User: The target is plasmid stabilization system protein ParE from Candidatus Kentron sp. DK.

Target sequence: MMAKLYFTERYKRDLLRIYKTSLRDFGYGTAQKTMRQIRAVEARLREDELIGKTDPEHHSHRFSFVSIRNSQKLFFEKDGDVIYMVTAGHDHRNWKVLLKGLERYTDEQISKSKR

Starting nanobody, numbered sequentially: EVQLVESGGGLVQPGGSLRLSCAASGRTSSVEVMAWFRQAPGQEREFVAGIFLSEGEKLYADSVRGRFTNSRDNSKNTLYLQMNSLRAEDTAVYYCAAIDVLDVSYDSPDPPLEYWGQGTLVTVSS

Backbone model:
């Protein structure tokens, strides 16, 4: 059974930022590789081949994540058969603060998707 | 679906100039990057220049920086590559590309992130 992915506006902006930063700093090949890795994780989440993890101490009690080795973390929340992609980024010193700040936003995005 | 048509290729002397055009049509509203690539015989396709469409930032490969200028007509979906001080090593087929970084509407394991034109040949005689 395939899940439906919902891409929040924040997540979309994060992916674009990741692509632009990678292209500028490391070149086209690296940018394409990074995006292929992200898309592969999204596909595995859609196909229920990945569950993700939580890290309440360093991240969030609420949001699950998948780490791409030596690259990006992808944060999401499952709500029924929908997986909400919330944010993405490279290793942050303050994931816990950022993710706490995204809880209300995520509630709003979930509510918007159901209207 | 994005369609790209390059034009402006031709034969030019070393030190000369040439301007390539790329007309984009179709569903272009989701395209985030437009870029030029080139491929010389026996070589892999390489990045030449790119433009981030939302903010207009331009990027160049080191081999062309200072000689090539990438630009876009914001009232038209047309990408330009002004090539100055051309050298024999610039000889290649030049391709325009449109990149939909955020294309998330796929049911296939091989998602199309890039749209390519047919290419236009640039020959620098030496």
């Amino acid at each position: 059974m395939m899940a439906k992915l919902y891409f929040t506006e924040r997540y979309k902006r994060d992916l674009l930022r990741i692509y632009k930063t990678s292209l500028r700093d490391f070149g086209y090949g690296t940018a394409q590789k990074t995006m292929r890795q992200i898309r592969a994780v999204e596909a595995r989440l859609r196909e229920d081949e990945l569950i993700g993890k939580t890290d309440p101490e360093h991240h969030s009690h609420r949001f699950s994540f998948v780490s791409i080795r030596n690259s990006q973390k992808l944060f999401f929340e499952k709500d029924g058969d929908v997986i909400y992609m919330v944010t993405a980024g490279h290793d942050h010193r303050n994931w816990k603060v950022l993710l706490k700040g995204l809880e209300r936003y995520t509630d709003e995005q979930i509510s918007k998707s159901k209207r | 679906e994005v369609q790209l048509v390059e034009s402006g290729g031709g034969l030019v002397q070393p030190g000369g100039s040439l301007r390539l055009s790329c007309a984009a049509s179709g569903r272009t509203s989701s395209v985030e990057v437009m870029a030029w690539f080139r491929q010389a015989p026996g070589q892999e396709r390489e990045f030449v220049a790119g433009i981030f469409l939302s903010e207009g930032e331009k990027l160049y490969a080191d081999s062309v920086r200072g000689r090539f200028t990438n630009s876009r007509d914001n009232s038209k979906n047309t990408l330009y590559l002004q090539m100055n001080s051309l050298r024999a090593e610039d000889t290649a087929v030049y391709y325009c590309a449109a990149i939909d970084v955020l294309d998330v509407s796929y049911d296939s394991p091989d998602p199309p992130l890039e749209y390519w034109g047919q290419g236009t040949l640039v020959t620098v005689s030496s």

All structures and binding outcomes here are predictions, with no measurements behind them.

Sort the nanobody mutant F52W/E55V into one of three bins: stronger binder, weaker binder, or no change.

Reply: A much weaker binder, by prediction. In the parent, CDR2's F52 rests against target K20 and L23, while E55 forms a salt bridge with that lysine. The mutant cannot be placed reliably, so neither substitution can be singled out. The starting design remains the parent.

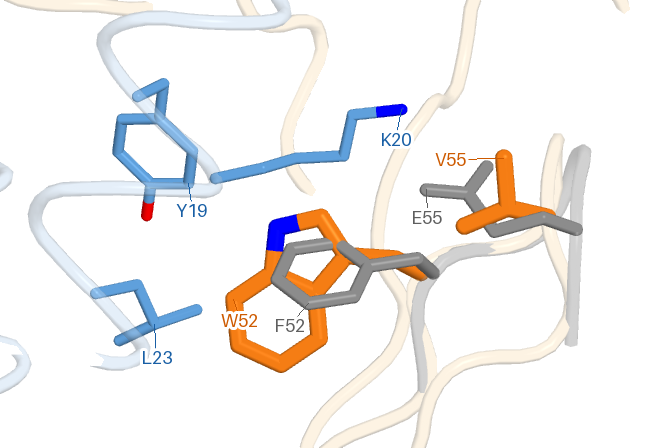
F52W/E55V overlaid on the parent's pose, with old side chains gray, new ones orange and target Y19, K20 and L23 blue. Each close-up shows one of several predicted models, with close polar atoms joined by dashes; a bond that most other predictions lack is treated as absent in the text.

User: What would you expect from E32D with E55D?

Reply: Expect stronger binding, probably. Both acids shorten: D32 still touches target L16, and D55 keeps the salt bridge to target K20 without lying against it. Binder F47, F52 and E57 gain contacts with target L23, Y19 and K20, respectively, suggesting a closer fit. This mutant becomes the parent.

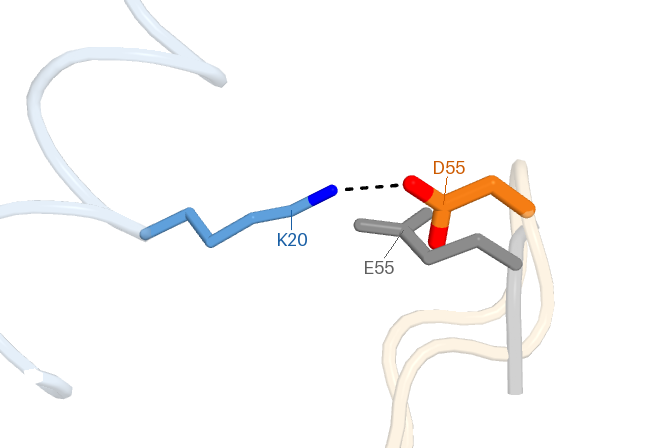
E55D beside target K20.

User: Can I order D32Y/E57A/L102W without worrying about losing binding?

Reply: No, predicted binding drops sharply. The parent's D32 touches target L16, its E57 pairs with target K20, and its L102 nestles against target K12, L15 and L16. Added bulk or lost charge could be responsible, but the mutant has no trustworthy pose to inspect.

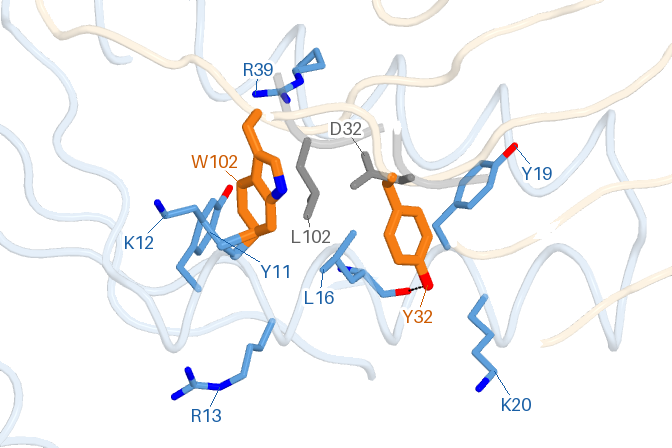
L102W and D32Y with target residues including K12, L16, Y19 and R39.

User: How does D103N affect the thermodynamic favourability of binding?

Reply: It goes up greatly in the model, and N103 is carried forward. D103 in CDR3 only grazes target R39, and N103 has no lasting contact. Binder I99, D107 and P109 gain contacts with target Y28, K4 and L5, while binder V33 and P111 leave target Y19 and R39. Removing the charge may let the loop settle differently.

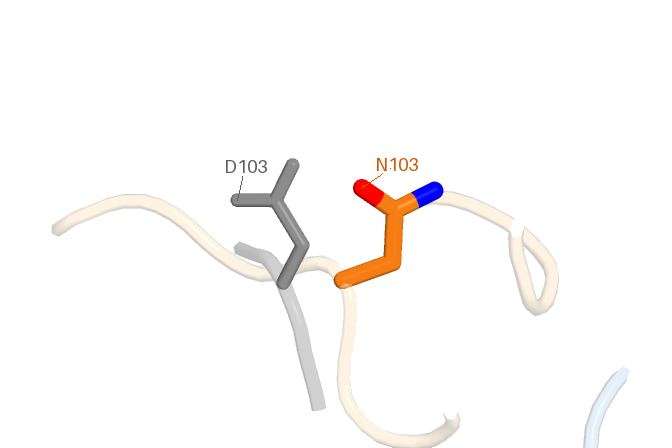
D103N, with no target residue near enough to show.

User: Estimate whether P112A improves, impairs, or maintains binding.

Reply: It is predicted to impair binding. P112 sits against target Q32 and M35, and alanine holds neither. Binder I99 and D107 also lose target Y28 and K4, so the proline ring may both supply surface and brace CDR3.

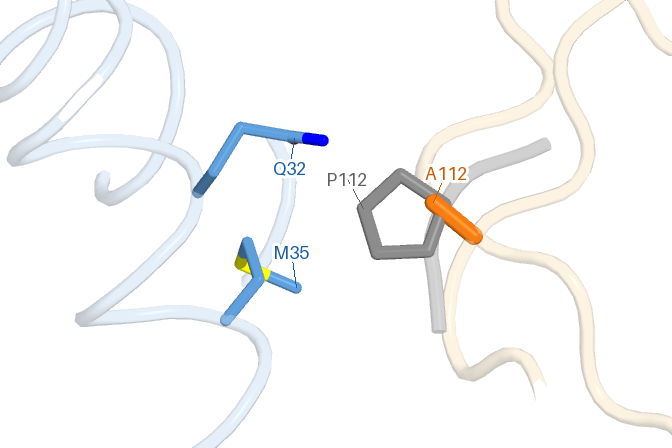
P112A beside target Q32 and M35.

User: Is I99F a stronger binder, a weaker one, or no different?

Reply: Weaker, as modelled. Either side chain reaches target Y28, but binder F52 loses target L23 and binder P112 loses target Q32. The larger ring may nudge the interface out of place.

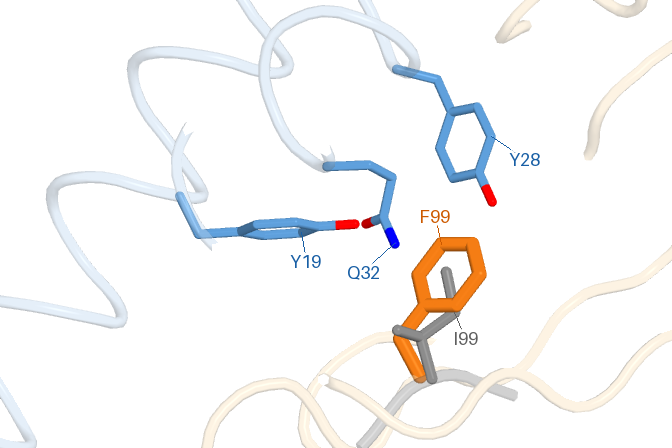
I99F among target Y19, Y28 and Q32.

User: What should I expect if V33L is tested against the target?

Reply: Expect stronger binding, making this the new parent. V33 in CDR1 brushes target Y19, and leucine brushes both Y19 and L23. It may fill hydrophobic space better, though such faint contacts hardly explain the gain.

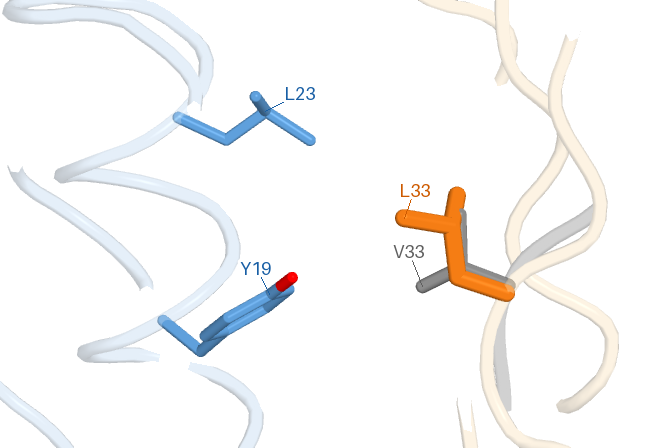
V33L near target Y19 and L23.

User: Can I make E57D/P109G/P112A without sacrificing binding?

Reply: No, computed binding drops. D57 keeps the salt bridges to target K20 and R24, but both prolines lose their footing. P109 lies against target L5, F7, R39 and E42, whereas glycine only skims R39 and R46. A112 again gives up target Q32 and M35, a plausible cost given its effect alone.

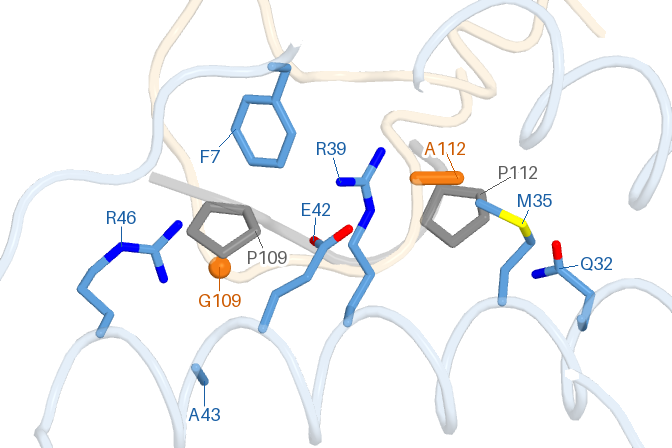
P109G and P112A with target residues including F7, Q32, M35 and R39.

User: What does L102E do to the favourability of binding?

Reply: It goes down steeply in the prediction. Glutamate still touches target K12 and L16, but loses leucine's contact with target L15 and the backbone hydrogen bond to target R39. Binder D107 and P109 lose contacts too. Despite the basic residues nearby, this site appears to prefer a hydrophobic side chain, perhaps because burying a charge is costly.

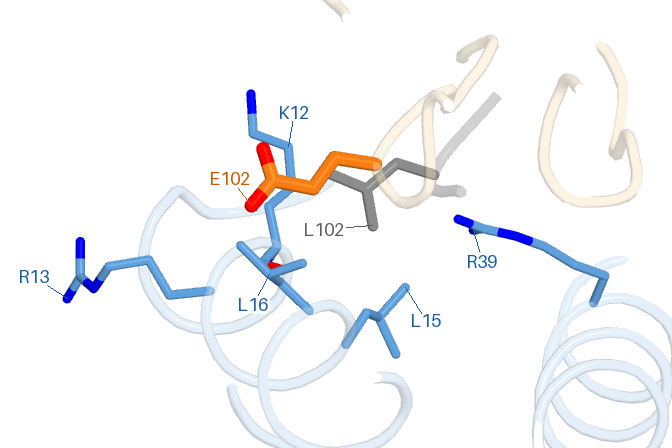
L102E among target K12, R13, L15, L16 and R39.

User: Would you estimate that S54R improves, impairs, or maintains binding?

Reply: It likely maintains predicted binding. Serine makes no persistent contact, while arginine reaches target L16 without evident benefit. The parent keeps S54.

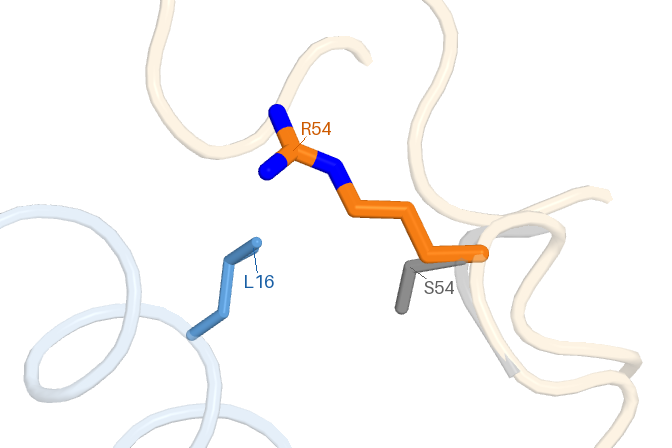
S54R beside target L16.

User: Which bin fits D55W/L102M/S108Y: stronger, weaker, or unchanged?

Reply: Weaker, by prediction. W55 trades the salt bridge to target K20 for contact with L16. M102 loses target L16 but keeps K12, L15 and the backbone bond to R39. Y108 leans on target R46, which gains a salt bridge with binder D107, while binder E57 loses its bridge to target R24. The lost CDR2 charge pairs may outweigh the gains, though the substitutions are not separated.

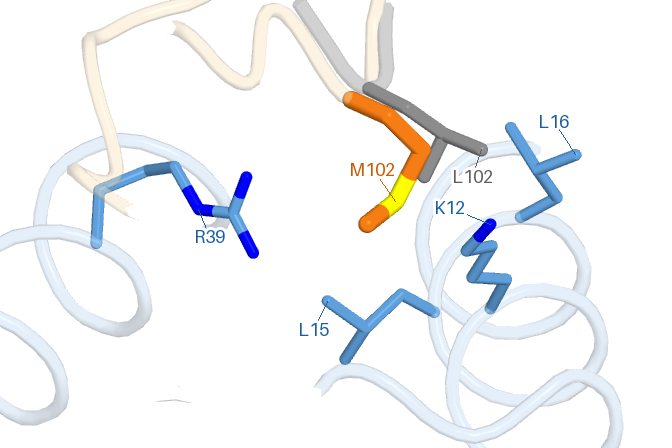
L102M among target K12, L15, L16 and R39.

User: What would you expect with L59F and P111L?

Reply: Expect weaker binding. F59 adds target K20 to leucine's contacts with L23 and R24, but L111 scarcely reaches target R36, where proline rests. Binder P109 also loses target L5 and R39, and binder D107 its backbone bond to target R46. A loosened CDR3 may cost more than the aromatic ring adds.

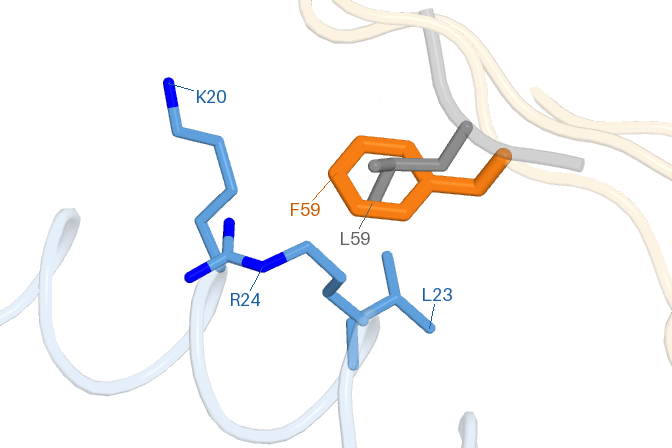
L59F beside target K20, L23 and R24.

User: Can I order E57D/K58T/P109G without risking binding?

Reply: Yes, predicted binding improves, and all three substitutions enter the parent. D57 preserves the bridges to target K20 and R24, while binder position 58 has no steady contact either way. G109 surrenders most of proline's packing, but binder D107 gains a backbone-to-backbone hydrogen bond with the target strand at L5, perhaps allowed by glycine's flexibility. The earlier mutant sharing E57D and P109G differs only at 58 and 112, so keeping P112, adding T58, or both seems to matter.

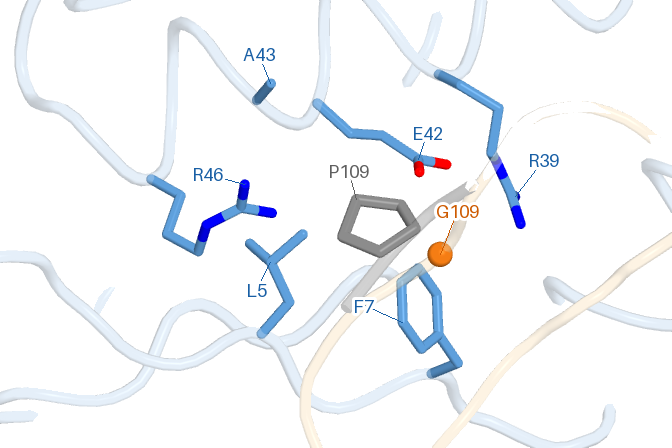
P109G with target L5, F7, R39, E42, A43 and R46.

User: How is the favourability of binding affected by L59S with P112Q?

Reply: It falls a long way in the model. S59 keeps target L23 but loses R24, and Q112 exchanges packing against target Q32 and M35 for a hydrogen bond to Q32. Binder D57 loses its bridge to target R24, and binder D107 releases target K4 and L5. One new polar bond seems poor compensation.

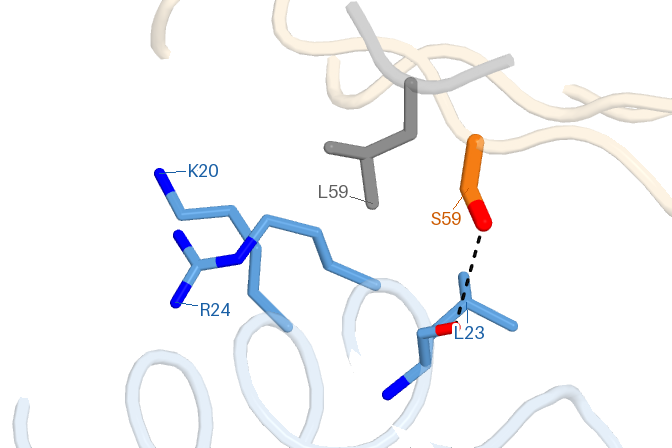
L59S beside target K20, L23 and R24.

User: Estimate the effect of D107N on binding.

Reply: It is expected to impair binding. D107 touches target K4 and bonds to the backbone of target L5, and asparagine holds neither. Although that bond uses only backbone atoms, attraction between the aspartate and the lysine may help position the loop.

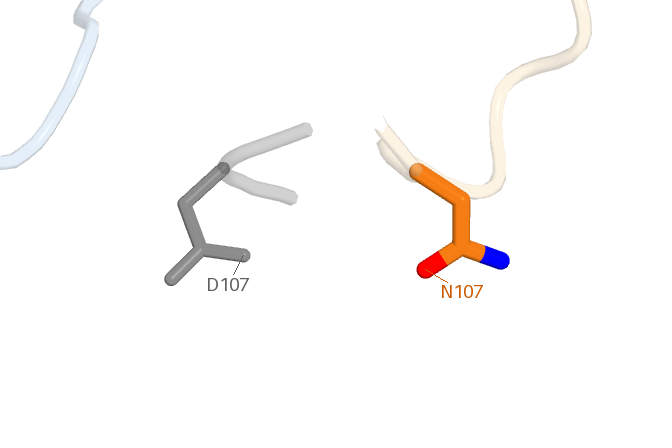
D107N with the parent overlaid on the mutant's pose and no target residue close enough to show.

User: Sort F52I/L102F/P111N: stronger, weaker, or no change?

Reply: Much weaker, as computed, and the pose shifts. I52 loses target Y19 and L23, touching L16 and K20. F102 keeps leucine's neighbours but loses the backbone bond to target R39, and position 111 moves from target R36 to Q32. Binder D55 and D57 lose their bridges to target K20 and R24, respectively. The disruption cannot be assigned to one substitution.

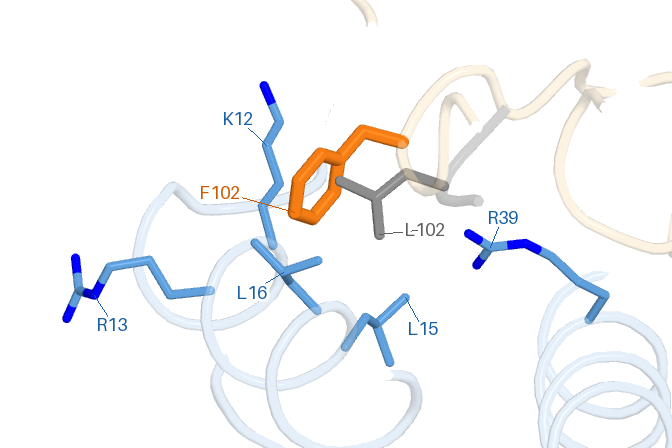
L102F among target K12, R13, L15, L16 and R39.

User: What would you expect from L59S/I99V/V101I?

Reply: Expect roughly unchanged binding, so the parent stays. V99 remains marginal against target Y19, Y28 and Q32, and I101 keeps valine's contacts with target L16, Y19 and M35. Binder S59 and D57 again lose their hold on target R24. Tolerance of L59S here hints that P112Q drives the earlier drop, unless the accompanying substitutions compensate.

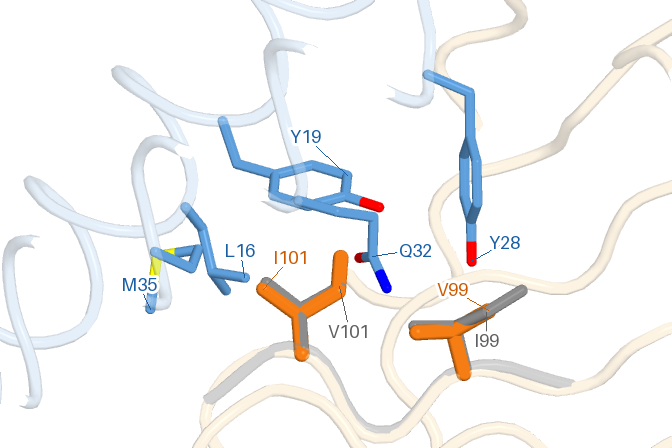
V101I and I99V with target L16, Y19, Y28, Q32 and M35.

User: Which design is best overall, and what does this target want?

Reply: The best carries E32D, V33L, E55D, E57D, K58T, D103N and P109G, and is predicted to bind far better than the start.

Final sequence: EVQLVESGGGLVQPGGSLRLSCAASGRTSSVDLMAWFRQAPGQEREFVAGIFLSDGDTLYADSVRGRFTNSRDNSKNTLYLQMNSLRAEDTAVYYCAAIDVLNVSYDSGDPPLEYWGQGTLVTVSS

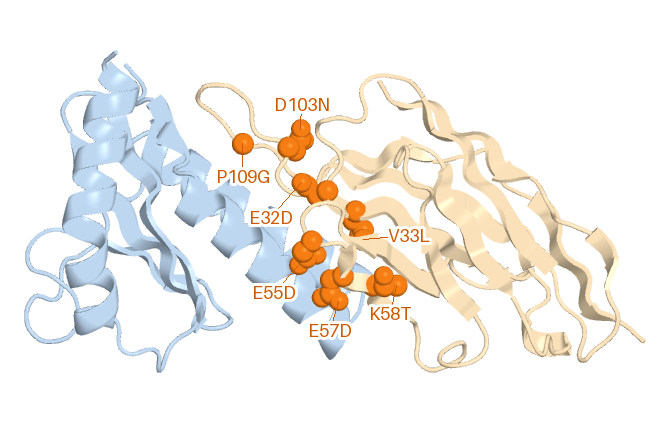
The final complex, with the target pale blue, the binder pale orange and substituted side chains as orange spheres.

The predictions favor hydrophobic packing along the target's helices: binder F52 against target Y19 and L23, binder V101 against target L16, Y19 and M35, and binder L102 against target L15 and L16. Around these, they favor short acids at binder 55 and 57 facing target K20 and R24, and aspartate at 107 beside the target strand at K4 and L5. Proline suits binder 112, against target Q32 and M35, while binder F37 and E114 meet target Y28, although neither is varied. Asparagine at binder 103 and leucine at 33 help with little direct contact.

They disfavor glutamate at binder 102, phenylalanine at 99, neutralizing D107 and replacing P112. Every mutant introducing a new aromatic side chain also fares worse, though most carry other substitutions, so fit appears to matter more than added bulk.